Side-chain changes in a minibinder for a retrotransposon gag domain

The surface covered by the binder was built mostly from helices and their adjoining loops, with hydrophobic side chains lying among charged ones. It belonged to a retrotransposon gag domain-containing protein from Bilateria, possibly a single domain of that protein. The binder was a helical minibinder of 66 residues. All structures and binding changes were computed, and none was checked by measurement.

Target sequence: QLSPPSILNLQGNLAENWRRFKHQFEIFLIASRIVEKTEKVQAMTFLHVAGPAALDVYNTFEWEGEEDKEELAQIMGKFERYCNPRKNVTYEQHLFNIRNQSPSELIGAYVTDLKLQAKSCEFGELCDSLICDRIVCGILNDQVRCRLLHESDLTQARAIDICRAAEVSDTQVK

Starting binder: GLTFQEARMAILRASFAPGVTLDDFVREYNRIMRDNRFTPEDRRYFGILGIMRYLTLEEDLRRAAA

In silico complex, binder last:
């Protein structure tokens, strides 16, 4: 049963209303398979689900590039700033979700940067688990990833230990 | 049903299965979310994880196709 979230309430506590709507919309995006569609379709789906008041607000936004107005992450970032101008959590979470280990980046540096980025993401008590998941997703070494995926209750500390051990084995010279 | 940790690992594994497509991942993610009852807080986690995994898989597949 695939019901869209309730429309975005643009009265009262905007920051809280946005947070609740965003999380519901993220689940809906996958459940409805709209996540498989083009950016334009995803953007239009967001505006339709968010409702007519949100569309009126959307039409007041200023854009640096015309194409940005049809990118879901850009639209959601605008609503984040509109609803909570002190923070840009949506954009920071997006950056976190695409942060992969660079070719010459040591695991310590990668994990340190992930922890730093996560501070701006407001993950709360989920932070340690989400960092662990990002490590699994983002490390370069496929054999290490396979090892991590076979852990029955993978923790961040365990994931880091496994990654460090593999890195030491690979970097023996110098 | 699956526990939180079991569902978490299943979602992670689904996106790294050999030959996986975006459609395969979405189908498996939705099955996991449909077939199990999670608390509202756990569902928040899985929303974040789902988007993270989809974006990562999409990029990996685009890279592999180049």
């Amino acid at each position: 049963q695939l019901s869209p979230p309730s429309i975005l309430n643009l009265q009262g506590n905007l920051a809280e209303n946005w947070r609740r709507f965003k999380h519901q919309f993220e689940i809906f995006l996958i459940a409805s398979r709209i996540v498989e569609k083009t950016e334009k379709v995803q953007a239009m789906t967001f505006l339709h689900v968010a409702g007519p008041a949100a569309l009126d607000v959307y039409n007041t936004f200023e854009w640096e590039g015309e194409e940005d107005k049809e990118e879901l992450a850009q639209i959601m970032g605008k609503f984040e700033r509109y609803c909570n101008p002190r923070k840009n959590v949506t954009y920071e979470q997006h950056l976190f979700n695409i942060r992969n280990q660079s070719p010459s980046e040591l695991i310590g540096a990668y994990v340190t940067d992930l922890k730093l980025q996560a501070k701006s993401c407001e993950f709360g008590e989920l932070c340690d688990s989400l960092i662990c998941d990002r490590i699994v997703c983002g490390i370069l070494n496929d054999q290490v990833r396979c090892r991590l995926l076979h852990e029955s209750d993978l923790t961040q500390a365990r994931a880091i230990d496994i990654c460090r051990a593999a890195e030491v084995s690979d970097t023996q010279v110098k | 049903g699956l526990t939180f940790q079991e569902a978490r690992m299943a979602i992670l594994r689904a996106s790294f299965a050999p030959g996986v497509t975006l459609d395969d991942f979405v189908r498996e993610y939705n099955r996991i979310m449909r077939d199990n009852r999670f608390t509202p807080e756990d569902r928040r986690y899985f929303g974040i994880l789902g988007i993270m995994r989809y974006l990562t898989l999409e990029e990996d597949l685009r890279r592999a196709a180049a």

Each mutant was made from the running best and compared with it, beginning with the starting binder.

The first mutant changed Met52 to Trp and Tyr54 to Phe, and its predicted affinity was about maintained. In binder helix 3, Met52 had rested against the target's Phe96, Asn97, Asp133 and Arg134, whereas Trp met Asn97 and Phe123. Phe54, lacking a hydroxyl, lost the hydrogen bond to the target's Val35 backbone and made no lasting contact. The binder shifted, perhaps finding compensating contacts. Neither change was kept.

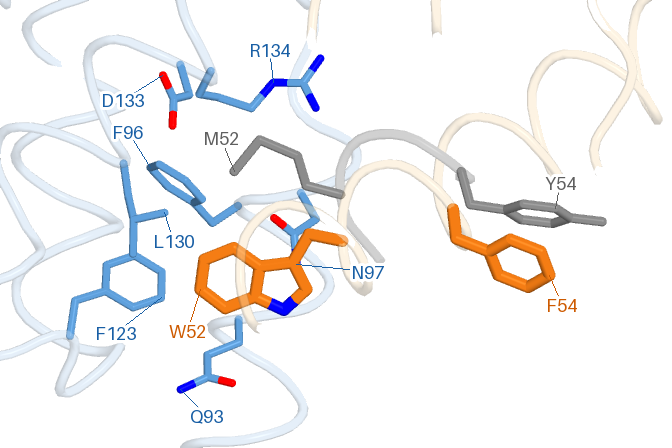
Met52 to Trp and Tyr54 to Phe with target Phe96, Asn97, Phe123 and Arg134, showing old side chains in gray, new ones in orange and target residues in blue. The close-ups each come from a single predicted structure, whose polar contacts are dashed; the text counts only contacts that most of the models share.

Here Arg44 to Met with Ile48 to Gly lowered predicted binding. In helix 3, Arg44 had hydrogen-bonded to the target's His23 and Glu122 backbone, and Ile48 had covered its Phe123 and Leu130. The mutant could not be placed reliably. Lost hydrogen bonds, lost hydrophobic bulk or a helix loosened by glycine could each have contributed.

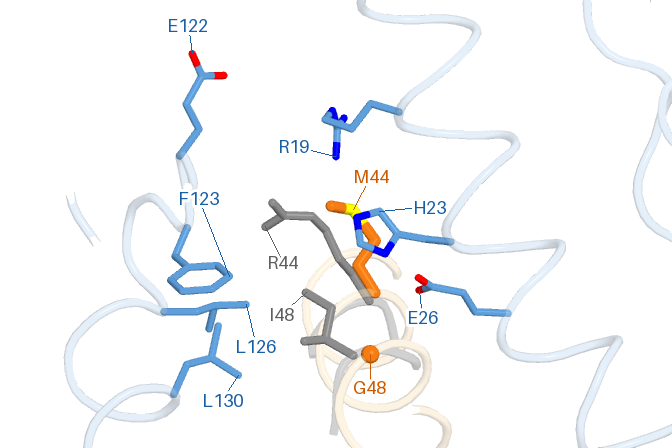
Arg44 to Met and Ile48 to Gly with target His23, Glu122, Phe123 and Leu130.

The Leu12 to Val mutant was predicted to be a far worse binder than the running best. Leu12, in helix 1, had leaned on the target's Asp133, and the mutant's position was uncertain. Valine is shorter and less suited to helices, and either property might have mattered.

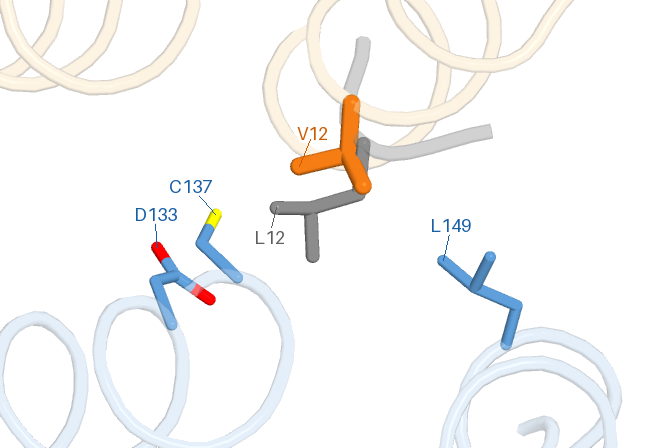
Leu12 to Val with target Asp133, Cys137 and Leu149.

Modelling Leu12 to Phe suggested essentially unchanged binding. The ring kept the contact with the target's Asp133 and also reached Val136 and Leu149. The site apparently had room for more bulk without rewarding it, and Leu stayed.

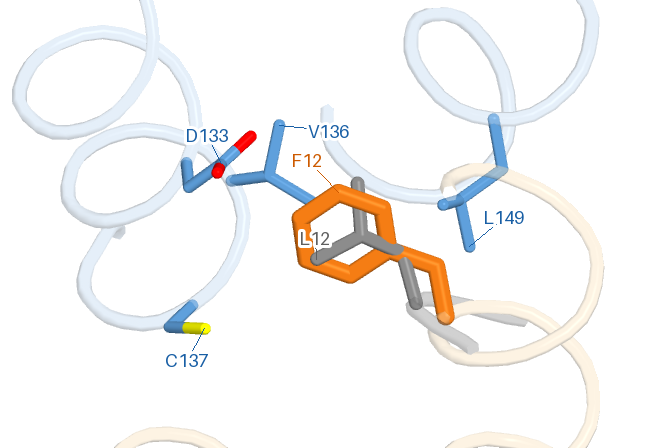
Leu12 to Phe with target Asp133, Val136 and Leu149.

With Arg8 to Lys and Tyr45 to Val, predicted binding went down. Arg8, in helix 1, had formed a salt bridge with the target's Asp133 and a hydrogen bond to its Leu154 backbone. Tyr45, in helix 3, had also bonded to Asp133 while lying over Leu126, Ser129 and Leu130. No dependable arrangement emerged, perhaps because both partners of Asp133 were altered at once.

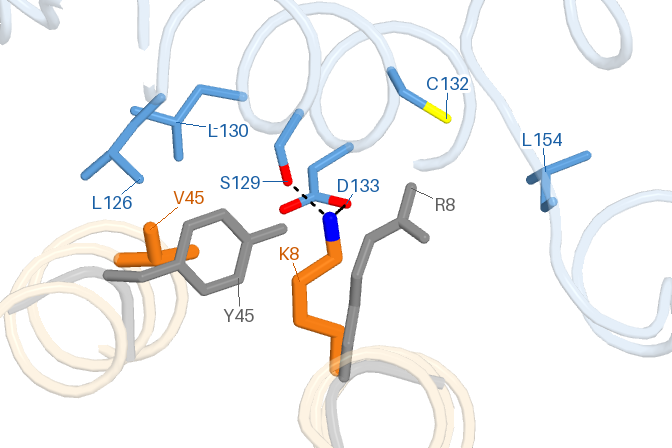
Arg8 to Lys and Tyr45 to Val with target Leu126, Leu130, Asp133 and Leu154.

The Tyr45 to Trp mutant's predicted affinity decreased. Its placement was unresolved, so the reason could only be inferred. Trp is aromatic but broader than Tyr, and lacks the hydroxyl that had reached the target's Asp133.

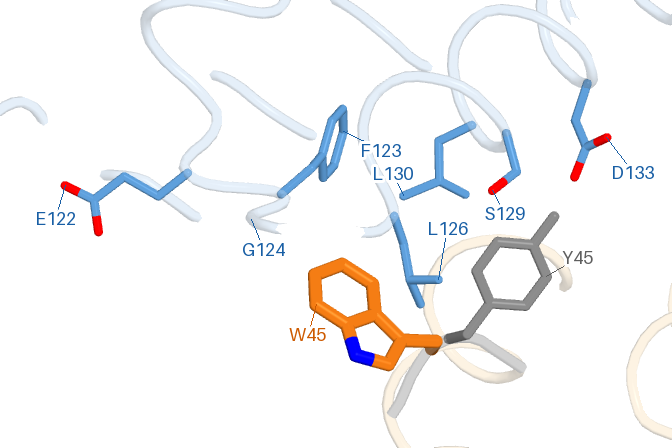
Tyr45 to Trp with target Leu126, Ser129, Leu130 and Asp133.

Here Glu41 to Leu raised predicted binding. Glu41, in helix 3, had only grazed the target's Leu126, while Leu settled against both Glu125 and Leu126. The change probably helped by adding hydrophobic contact and removing a negative charge near Glu125, although binder Arg44 lost its hydrogen bond to the target's His23. This mutant became the running best.

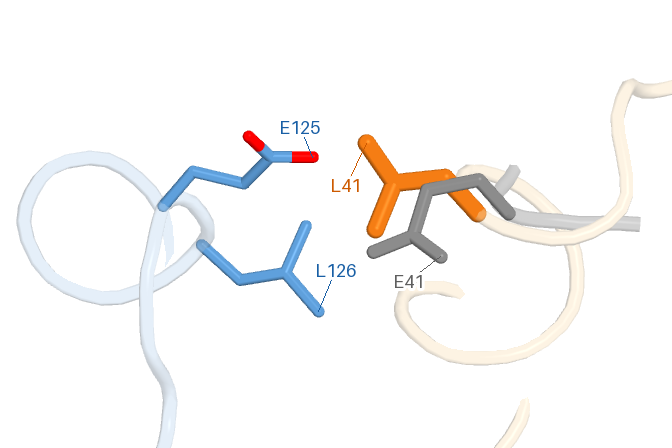
Glu41 to Leu with target Glu125 and Leu126.

Against this running best, the Met9 to Arg mutant was predicted to be a far worse binder. Met9, in helix 1, had sat against the target's Leu149, but Arg merely brushed Leu149, Glu151 and Ser152. A hydrophobic contact seemed to have been traded for a charge with no firm partner.

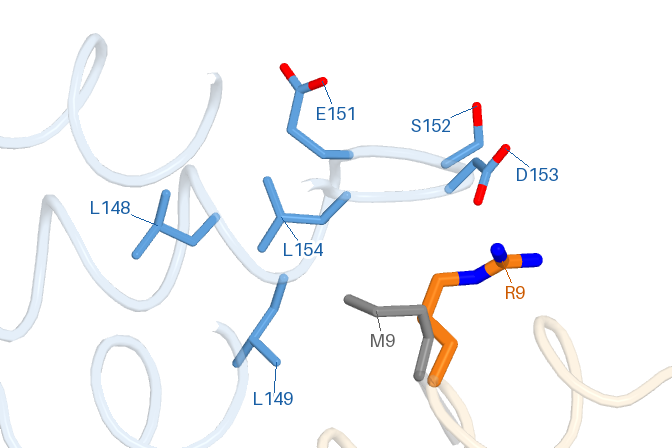
Met9 to Arg with target Leu149, Glu151 and Ser152.

Modelling Arg8 to Tyr with Leu22 to Tyr suggested much poorer binding. Tyr8 could not supply a salt bridge to the target's Asp133, while Leu22, in helix 2, had only skimmed its Glu36. The mutant had no trustworthy placement, and the two effects could not be separated.

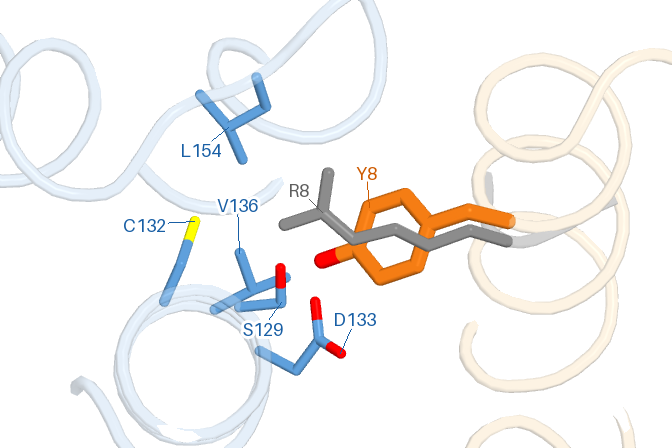
Arg8 to Tyr, laid onto the earlier design's pose, with target Asp133 and Leu154.

With Arg13 to Asn, predicted binding went down sharply. Asn, in helix 1, still touched the target's Leu149 but lost the hydrogen bond Arg had made to that residue's backbone. The shorter side chain probably could not reach it.

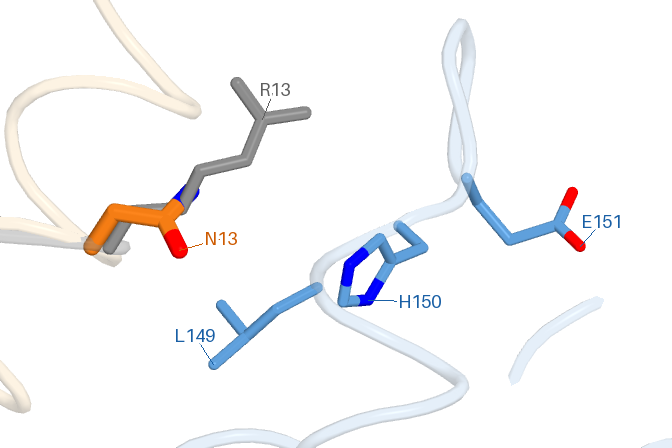
Arg13 to Asn with target Leu149, His150 and Glu151.

The Asn30 to Arg mutant's predicted affinity was roughly maintained. In helix 2, Asn30 had touched the target's Ile30 and hydrogen-bonded to its backbone. Arg moved both interactions to Ala31 but approached the like charge of the target's Arg33. The exchange looked about even, and Asn stayed.

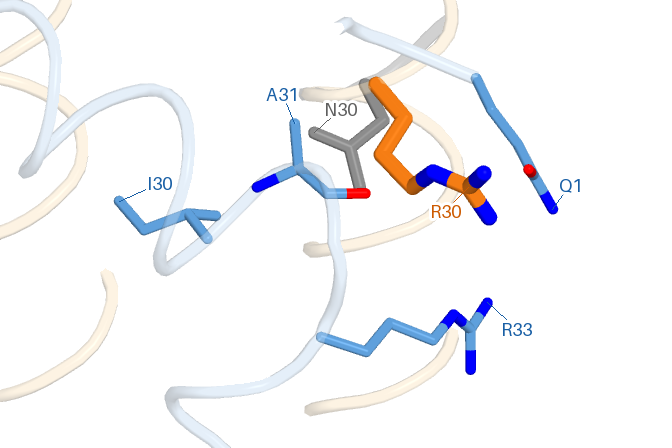
Asn30 to Arg with target Ile30, Ala31 and Arg33.

Here Arg43 to Gln lowered predicted binding. Arg43, in helix 3, had lain against the target's Ile27, which Gln hardly reached, suggesting that arginine's long aliphatic stem was useful. Binder Arg44 regained its bond to the target's His23 but came near the like-charged Arg19.

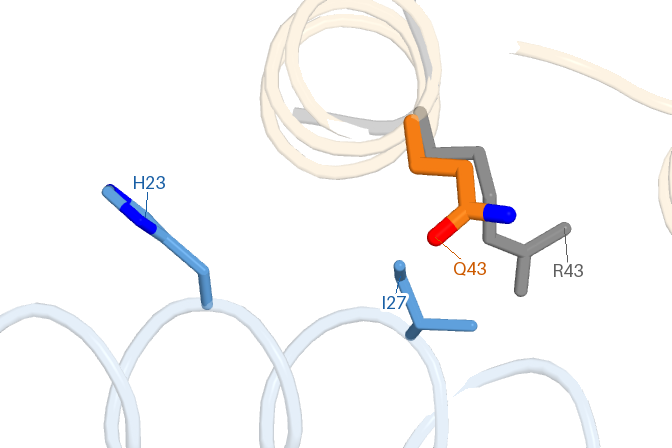
Arg43 to Gln with target His23 and Ile27.

The mutant combining Arg8 to Lys and Arg63 to Thr was predicted to be about as good a binder as the running best. Lys kept the salt bridge to the target's Asp133 but lost the bond to the Leu154 backbone. Thr, late in helix 3, gave up a faint contact with the target's Asn100. Elsewhere, binder Leu12 left Asp133, and binder Arg53 came near the target's Arg134. Neither change was kept.

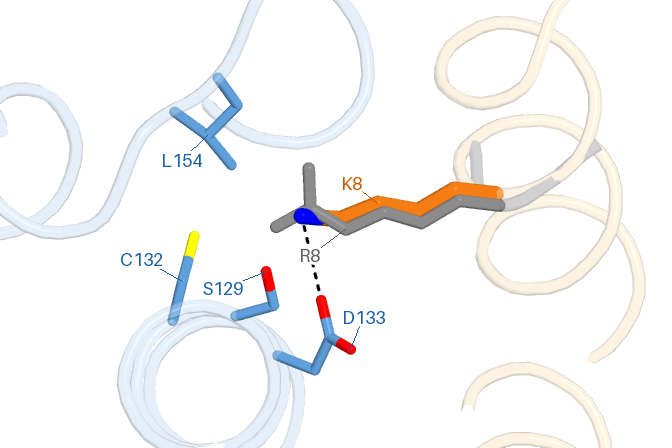
Arg8 to Lys with target Asp133 and Leu154.

Modelling Ile48 to Ser with Met52 to Ser suggested much poorer binding. These helix 3 residues had together covered the target's Phe123, Leu130, Asn97, Asp133 and Arg134. The mutant could not be positioned with confidence. Small polar serines probably left this patch unfilled, though neither change was tested alone.

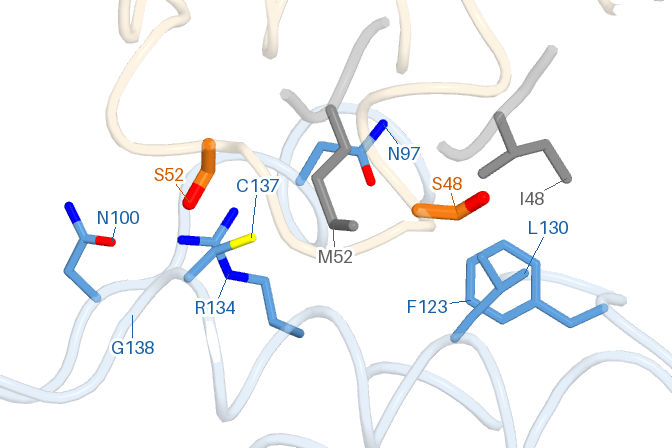
Ile48 to Ser and Met52 to Ser, laid onto the earlier design's pose, with target Asn97, Phe123, Leu130 and Arg134.

With Gly1 to Met and Leu41 to Ala, predicted binding went down. Neither residue at the binder's N-terminus held onto the target. Ala41 lost the target's Glu125 and scarcely met Leu126, making it the likelier cause. That would mean Leu had contributed bulk as well as removing a charge.

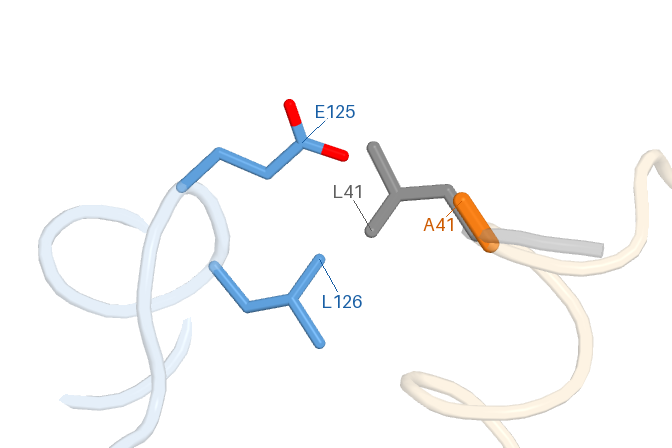
Leu41 to Ala with target Glu125 and Leu126.

With Arg8 to Lys alone, predicted affinity decreased. Again the salt bridge to the target's Asp133 survived, while the Leu154 backbone bond and binder Leu12's contact with Asp133 disappeared. Arginine's branched tip seemed better able to serve both partners. The contacts did not explain why Lys had been tolerated alongside Thr63.

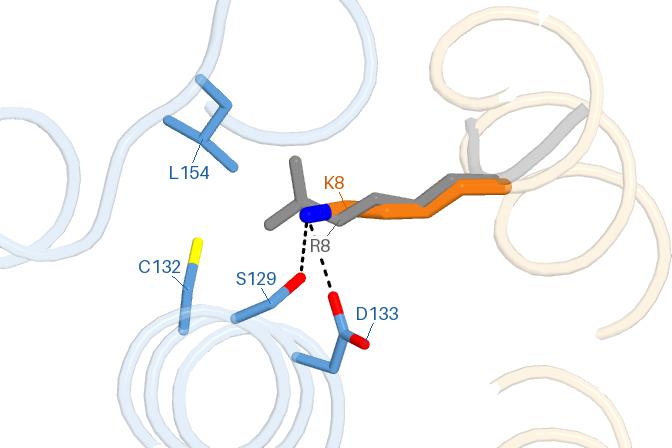
Arg8 to Lys with target Ser129, Asp133 and Leu154.

Here Gly47 to Phe with Arg63 to Ser greatly lowered predicted binding. Both helix 3 positions lost marginal contacts, with the target's Ile27 and Asn100 respectively, and binder Leu12 left the target's Asp133. These small losses did not account for so large a drop, though the ring may have been hard to fit where glycine had been.

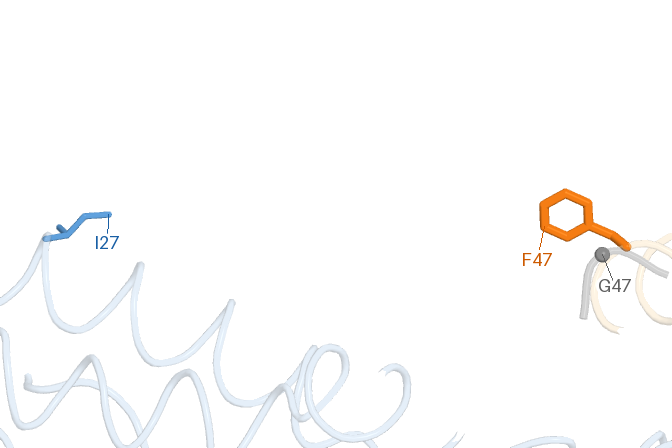
Gly47 to Phe with target Ile27.

The mutant combining Ser15 to Ala and Arg53 to Ala was predicted to be a far better binder than the running best. Position 15, in helix 1, made no persistent target contact before or after. Position 53, in helix 3, gave up its contact with the target's Cys137. Binder Arg44 recovered its bond to the target's His23, but so had it in poorer mutants, leaving the gain unexplained by contacts. Alanine may have steadied the helices, or losing Arg53 may have eased repulsion from the target's Arg134. Both changes were kept, and neither could be credited alone.

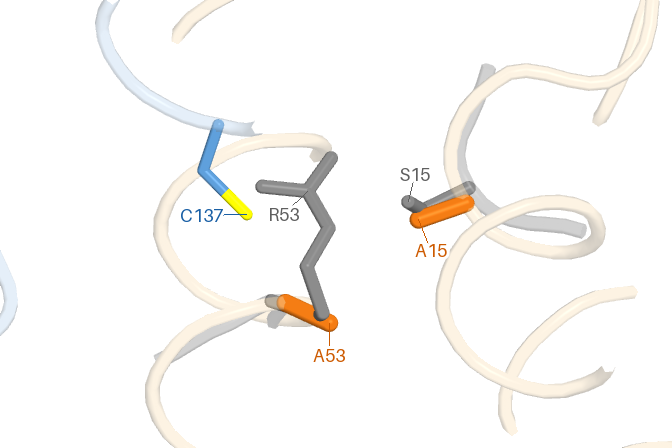
Ser15 to Ala and Arg53 to Ala with target Cys137.

That mutant was the best design overall, carrying Ser15 to Ala, Glu41 to Leu and Arg53 to Ala. Its interface was modelled with confidence, and its predicted binding was far better than the starting binder's.

Final binder: GLTFQEARMAILRAAFAPGVTLDDFVREYNRIMRDNRFTPLDRRYFGILGIMAYLTLEEDLRRAAA

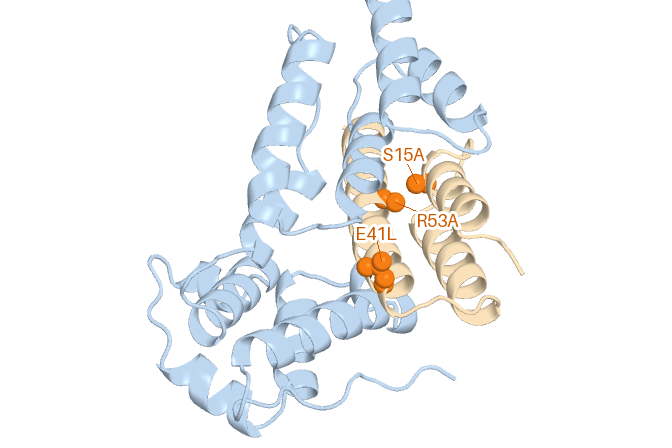
The final complex, with the target in pale blue, the binder in pale orange and side chains that differ from the start as orange spheres.

For this target, the predictions favored hydrophobic binder side chains of substantial size: Met9 against the target's Leu149, Leu41 against Leu126, and Ile48 with Met52 over the patch around Phe123, Leu130 and Arg134. Position 12 accepted Leu or Phe. They also favored residues that combined reach with polar bonding, namely Arg8 and Tyr45 at the target's Asp133 and Arg13 at its Leu149 backbone, along with the long Arg43 over Ile27. Alanines at 15 and 53 were favored as a pair.

The predictions argued against Arg at binder position 9, Val at 12, Asn at 13, Glu at 41, Gln at 43, Trp at 45 and, less consistently, Lys at 8. Shrinking 48 together with 44 or 52 was also disfavored, as was Phe47 with Ser63.